# Tuning a minibinder against a bacterial cyclic nucleotide-binding domain protein

The target was a cyclic nucleotide-binding domain-containing protein from unclassified bacteria.

Target sequence: MKNLFRKSPESHHKNGQSDLPAILSRVPIFENLSKREIAAVVRILHEREYQAEEIIFRENEPGMGMYIIQSGAVAIISESGQLQLSELSDGAFFGEVALLDDAPRSATAVAKSACKIFGFFQPDLFALMERDPQLGLKIVFKLARLIAERLRKTNQRAQELNQELQKIKSAGVTHAS

Starting binder sequence: MDLFSAAIKKFIKQLKEFYEEAKSQNGGGGGGKTALELLIFLIEMLKARAEEIKRLEEELKKS

Computed backbone of the complex, before any changes:
């Protein structure tokens, strides 16, 4: 049920589960935004709800943007590698590679619990950049910082794997013990 | 310091400089386009590294 227009002005948000501005202010790419700026972001997010075991997107589907978890747990799975890559929860984001890239999804995202999730899509980012360039630049800089941190972690992982492989192949070991 | 850590730090510094420059010029459109191009480059680096990890993990499984 999409209930953005239902409007229950009394007491909705008393638990904070539907308090989107508070949730967004805890998401790194939207932190330190003013009330006006948060309202502008809220207008471009796409709210979705998923039940446990529902697929949010599949590997090889067209990517359109990233998702932000308000509540729930999401598993990121490589179906081609038959491997769970990570599990994410409240305040986390995923799919960021597809935000500025039109390549297919490199993994499947599956709800592991009931989830409320917000989509942030490439056309909406570009429209925001046109309409409010200063806000758009703030978001781009914060997104770049978060992607750079993920790149640092990914680089460390690649170095570890490369060192393991070199130990096996260059040390004269023909079978890993 | 390894090459990727230095490149990431330099990239972030350049993005912050573009943001400050765009803010002082009242948000000229050129700053927005350049910032997006730098973000796209960073994402391409991340994709390439993720693919390398996938290949290394496959090689380790075959060892």
């Amino acid at each position: 049920m999409k209930n953005l227009f239902r409007k229950s002005p009394e007491s909705h948000h008393k638990n904070g589960q539907s308090d989107l501005p508070a949730i967004l202010s805890r998401v790194p790419i939207f932190e330190n935004l003013s009330k006006r700026e948060i309202a502008a972001v809220v207008r471009i997010l796409h709210e979705r709800e998923y039940q446990a075991e529902e697929i949010i997107f599949r590997e090889n589907e067209p990517g359109m943007g990233m998702y932000i978890i308000q509540s729930g747990a999401v598993a990121i799975i490589s179906e081609s590698g038959q491997l769970q890559l990570s599990e994410l929860s409240d305040g986390a984001f995923f799919g960021e590679v597809a935000l500025l890239d039109d390549a297919p999804r490199s993994a499947t995202a599956v709800a592991k619990s009931a989830c409320k999730i917000f989509g942030f899509f490439q056309p909406d980012l570009f429209a925001l950049m046109e309409r409010d360039p200063q806000l758009g630049l703030k978001i781009v800089f914060k997104l770049a910082r978060l992607i750079a941190e993920r790149l640092r972690k990914t680089n460390q992982r690649a170095q570890e794997l490369n060192q393991e492989l070199q130990k096996i192949k260059s040390a004269g070991v023909t079978h890993a013990s | 310091m390894d090459l990727f850590s230095a490149a990431i730090k330099k990239f972030i510094k350049q993005l912050k400089e573009f943001y400050e420059e765009a803010k002082s010029q009242n948000g000229g459109g050129g700053g927005g386009k350049t910032a997006l191009e730098l973000l796209i480059f960073l994402i391409e680096m991340l994709k390439a590294r993720a693919e390398e990890i996938k290949r290394l993990e496959e090689e380790l499984k075959k060892s």

All structures and outcomes here were predicted computationally, and none was checked by experiment.

## Trial 1: I40→R and M45→L

According to the prediction, I40→R with M45→L, both in the binder's second helix, made it better at holding the target. The starting design could not be placed reliably. Now R40 lay against target L100 and formed a salt bridge with D101, which isoleucine cannot do, while L45 met target L151 in a hydrophobic contact. Either could have helped, and this variant became the working design.

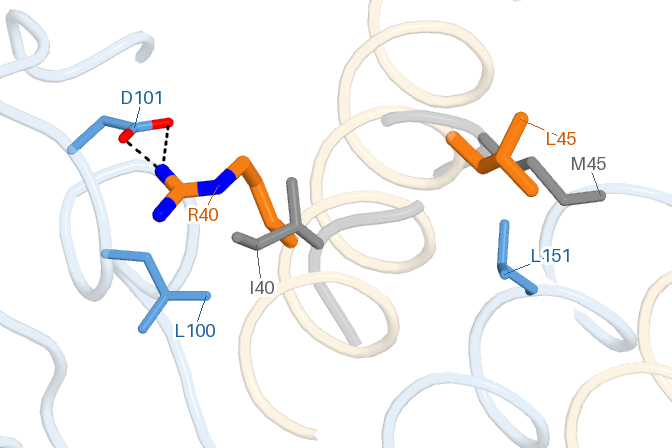
I40→R and M45→L beside target L100, D101 and L151, with old side chains gray, new ones orange and target residues blue. Here and below, any dashes link polar atoms that lie close in one sampled model; the discussion ignores those that don't recur across predictions.

## Trial 2: M1→Y and E59→A

Introducing M1→Y and E59→A left predicted affinity about the same. At the binder's N-terminus, tyrosine reached target N155 and Q159, where methionine had made no lasting contact, but neighboring D2 lost its hydrogen bond to N155. The gain and loss may have cancelled. In the second helix, A59 touched target L165 as glutamate had. Neither mutation was kept.

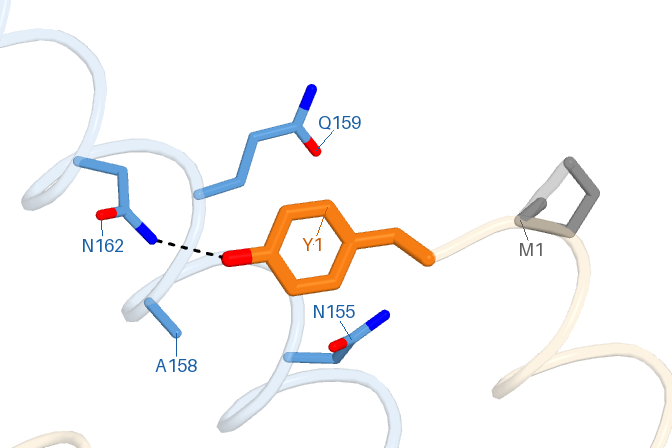
M1→Y near target N155, A158, Q159 and N162, with the old binder overlaid on the new pose.

## Trial 3: M1→Y and G28→F

M1→Y paired with G28→F was expected to lower affinity. Neither original loop residue had held the target steadily, so lost contacts did not explain why the variant's placement became uncertain. Glycine allows backbone shapes that phenylalanine resists, which may have mattered. The working design stayed.

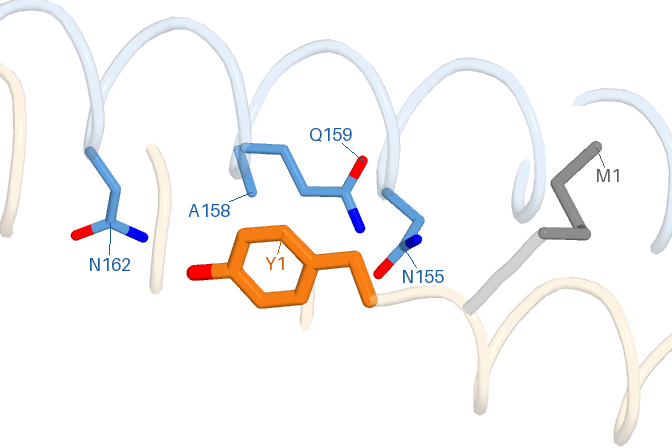
M1→Y near target N155, A158, Q159 and N162, with the variant overlaid on the earlier pose.

## Trial 4: I8→N and R49→L

The modelled effect of I8→N and R49→L on binding was detrimental. I8, in the first helix, had rested on target A148 and L151, a nonpolar patch ill suited to asparagine. R49, in the second, had lain along target L151 and T154 and hydrogen-bonded to N155, a bond leucine's side chain cannot make. No reliable pose emerged, and both were dropped.

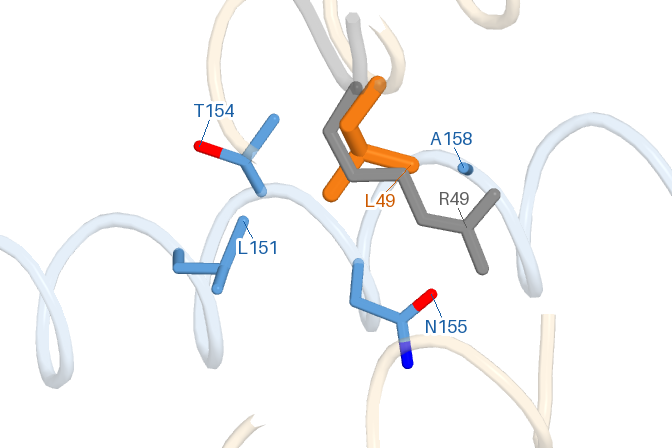
R49→L beside target L151, T154, N155 and A158.

## Trial 5: G28→F and L60→V

The model said G28→F with L60→V weakened the interface. Near the end of the second helix, L60 had nestled against target L161, E164 and L165. Valine is shorter and less comfortable in helices, but the loop mutation could equally have been responsible. The variant had no dependable placement and was set aside.

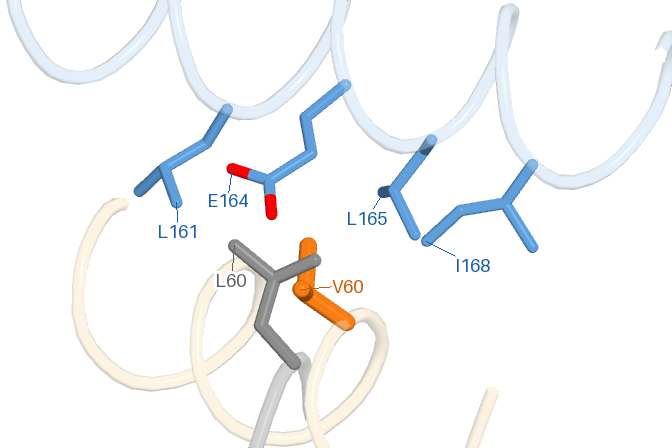
L60→V beside target L161, E164, L165 and I168.

## Trial 6: R40→I and R49→H

R40→I and R49→H were predicted to make the binder worse at holding the target. Restoring isoleucine removed the charge that had paired with target D101, and histidine may have been too short to reach target N155 as R49 had. The pose became uncertain, so both arginines stayed.

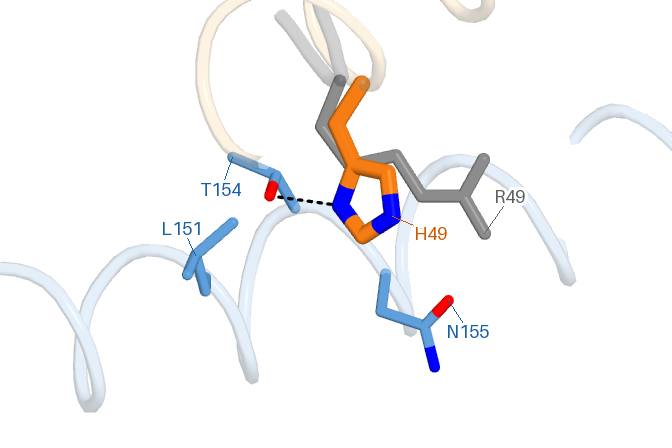
R49→H beside target L151, T154 and N155.

## Trial 7: D2→H and K23→W

Introducing D2→H and K23→W decreased computed affinity. D2 had hydrogen-bonded to target N155 and Q159, while K23, in the first helix, had only grazed target Q134. Histidine may have disrupted those bonds, or tryptophan may have been too bulky, but no trustworthy pose was available to tell. Neither was carried forward.

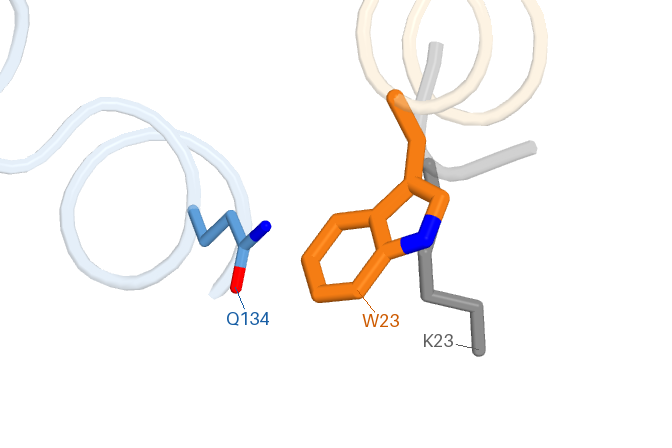
K23→W beside target Q134.

## Trial 8: Y19→V and G32→T

Y19→V together with G32→T was expected to raise affinity. In the first helix, Y19 had leaned on target L137 and K138, whereas the smaller valine met F141. In the second, G32 had just brushed target M129, whereas threonine settled against M129, P133 and L137. Both side chains plausibly suited this largely hydrophobic surface, and the pair joined the working design.

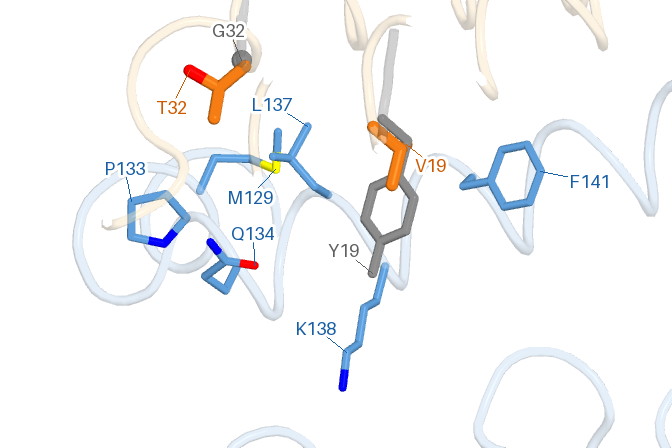
Y19→V and G32→T among target M129, P133, Q134, L137, K138 and F141.

## Trial 9: K16→M and L36→E

The predicted effect of K16→M and L36→E was strongly detrimental. In the second helix, L36 had sat against target L125, F126 and M129, where burying a negative charge would probably be costly. The first-helix contact between K16 and target F141 also changed partners from lysine to methionine, so the cause remained open. The variant could not be placed with confidence and was discarded.

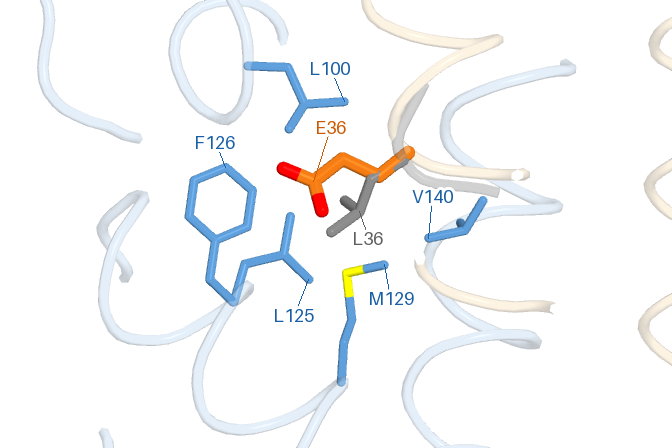
L36→E beside target L100, L125, F126, M129 and V140.

## Trial 10: A35→I and L60→M

The model said A35→I with L60→M greatly weakened the interface. A35, in the second helix, had lightly touched target L137 and V140, perhaps leaving no room for isoleucine. Flexible methionine may also have fitted target L161, E164 and L165 less well than leucine. The pose was unreliable, and the working design was unchanged.

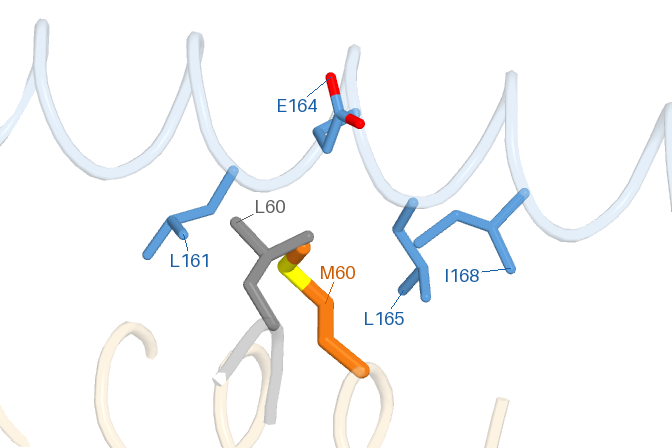
L60→M beside target L161, E164, L165 and I168.

## Trial 11: I12→M and K61→E

According to the prediction, I12→M and K61→E made the binder far better at holding the target. In the first helix, I12 had touched target A144 and A148. The longer, unbranched methionine kept these and also reached F141 and R145. Near the C-terminus, K61 had hydrogen-bonded to the backbone of target G81 and Q82, while glutamate made no lasting contact. The broader packing of M12 was the more visible explanation, though it was not tested alone. Both were adopted.

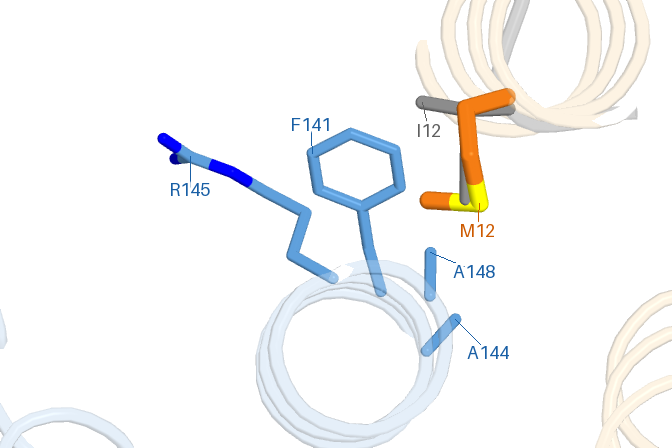
I12→M beside target F141, A144, R145 and A148.

## Trial 12: G28→F and L36→V

Introducing G28→F and L36→V sharply decreased predicted affinity. G28 had skimmed target P133 and L137, and phenylalanine lay on M129 and P133. V36 kept target F126 and M129 but traded L125 for L100. Elsewhere, binder K23 lost its packing on target Q134 and L137, and binder I43 left target E96, suggesting a shifted fit. Both mutations were dropped.

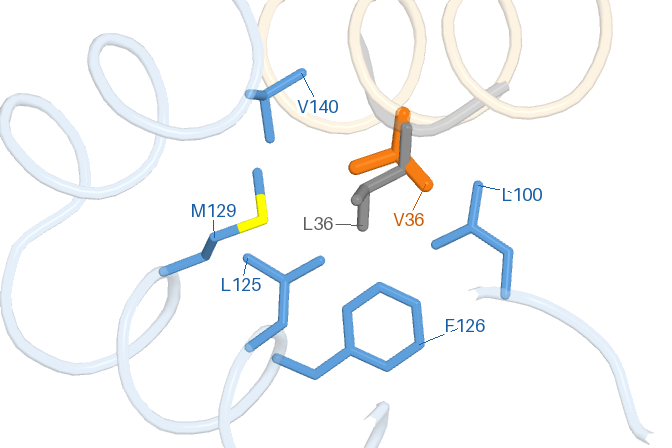
L36→V beside target L100, L125, F126, M129 and V140.

## Trial 13: L39→T and L46→H

L39→T and L46→H, both in the second helix, were expected to lower affinity greatly. T39 kept target L100, L143 and A144 but lost V140. H46 kept target R150 and gained T154, but lost E96, I147 and L151. Binder L36 and I43 gained contacts, yet R40's salt bridge to target D101 broke. The more polar side chains probably filled this hydrophobic stretch poorly, and the leucines stayed.

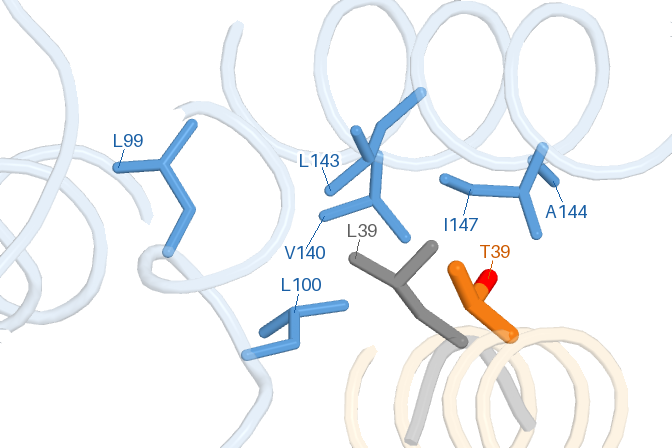
L39→T beside target L99, L100, V140, L143, A144 and I147.

## Trial 14: L39→F and K54→Q

The computed effect of L39→F and K54→Q was severely detrimental. F39 reached target L99 and I147 at the expense of V140 and A144. Binder R40 lost target L100 and D101, with binder K47 taking over the salt bridge, as if the ring had displaced the helix. Farther along it, glutamine lost K54's hydrogen bonds to target S78 and S80 and its packing on L85. Neither was kept.

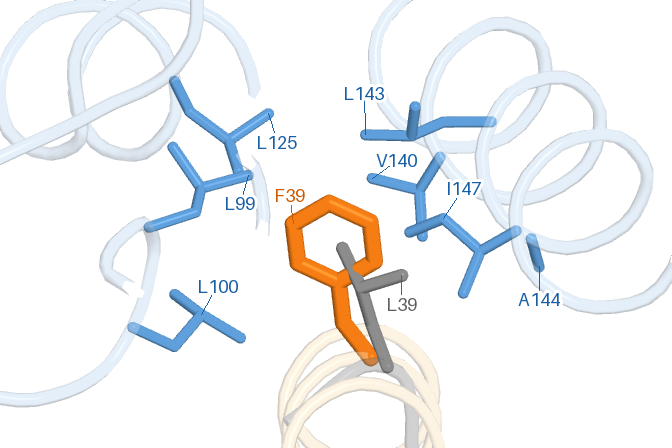
L39→F beside target L99, L100, L125, V140, L143, A144 and I147.

## Trial 15: M1→Y and K23→F

The model said M1→Y with K23→F weakened the interface substantially. Y1, like methionine, found no steady partner. F23 kept the packing on target Q134 and L137 and added K138, but the backbone hydrogen bond to Q134 vanished. Binder D2, V19 and L56 also lost target Q159, L137 and N162, respectively, hinting at a wider shift. The working design stood.

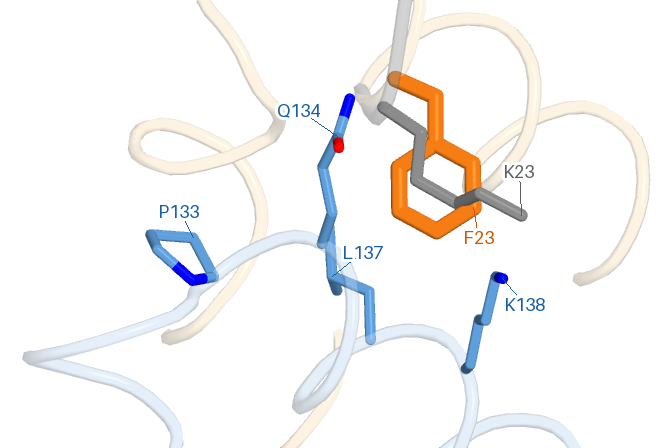
K23→F beside target P133, Q134, L137 and K138.

## Trial 16: M12→F and S63→T

M12→F and S63→T were predicted to make the binder far worse at holding the target. F12 kept target A148 and gained R152 but lost F141, A144 and R145. Binder D2 lost its hydrogen bonds, and binder I8 left target A148. Since the terminal T63 touched target I168 just as serine had, the rigid ring was the likelier cause. Both were rejected.

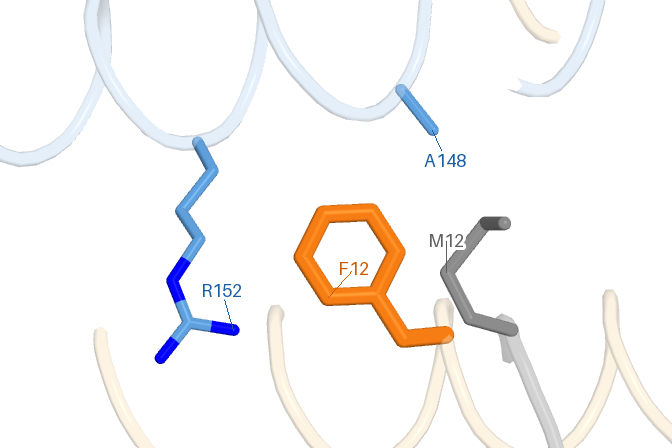
M12→F near target A148 and R152, with the old binder overlaid on the new pose.

## What the target wants from a binder

The best design came from trial 11 and carried I12→M, Y19→V, G32→T, I40→R, M45→L and K61→E. It was predicted to bind far better than the start, with a confidently modelled interface.

Final binder sequence: MDLFSAAIKKFMKQLKEFVEEAKSQNGGGGGTKTALELLRFLIELLKARAEEIKRLEEELEKS

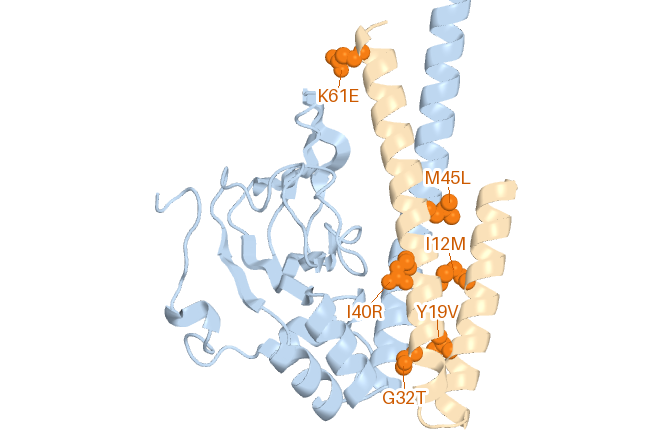
The final complex, with the target pale blue, the binder pale orange and side chains that differ from the start as orange spheres.

The predictions favored aliphatic side chains along the target's hydrophobic helical surface. On the binder's first helix, flexible M12 and compact V19 flanked target F141, with I8 on A148. On the second, T32 and L36 covered the region around target M129, L39 and I43 met L100, L45 and L46 met L151, and I53, L56 and L60 lined up along L161.

They also favored polar anchors around this core: binder R40 with target D101, R49 with N155, D2 with N155 and Q159, K54 with S78 and S80, and the backbone of K23 with Q134.

Because mutations came in pairs, individual effects remain inferences. Still, the predictions argued against aromatic rings at binder positions 12, 23, 28 and 39, polar replacements at 8, 36, 39 and 46, a larger residue at 35, and giving up L60 or the polar anchors.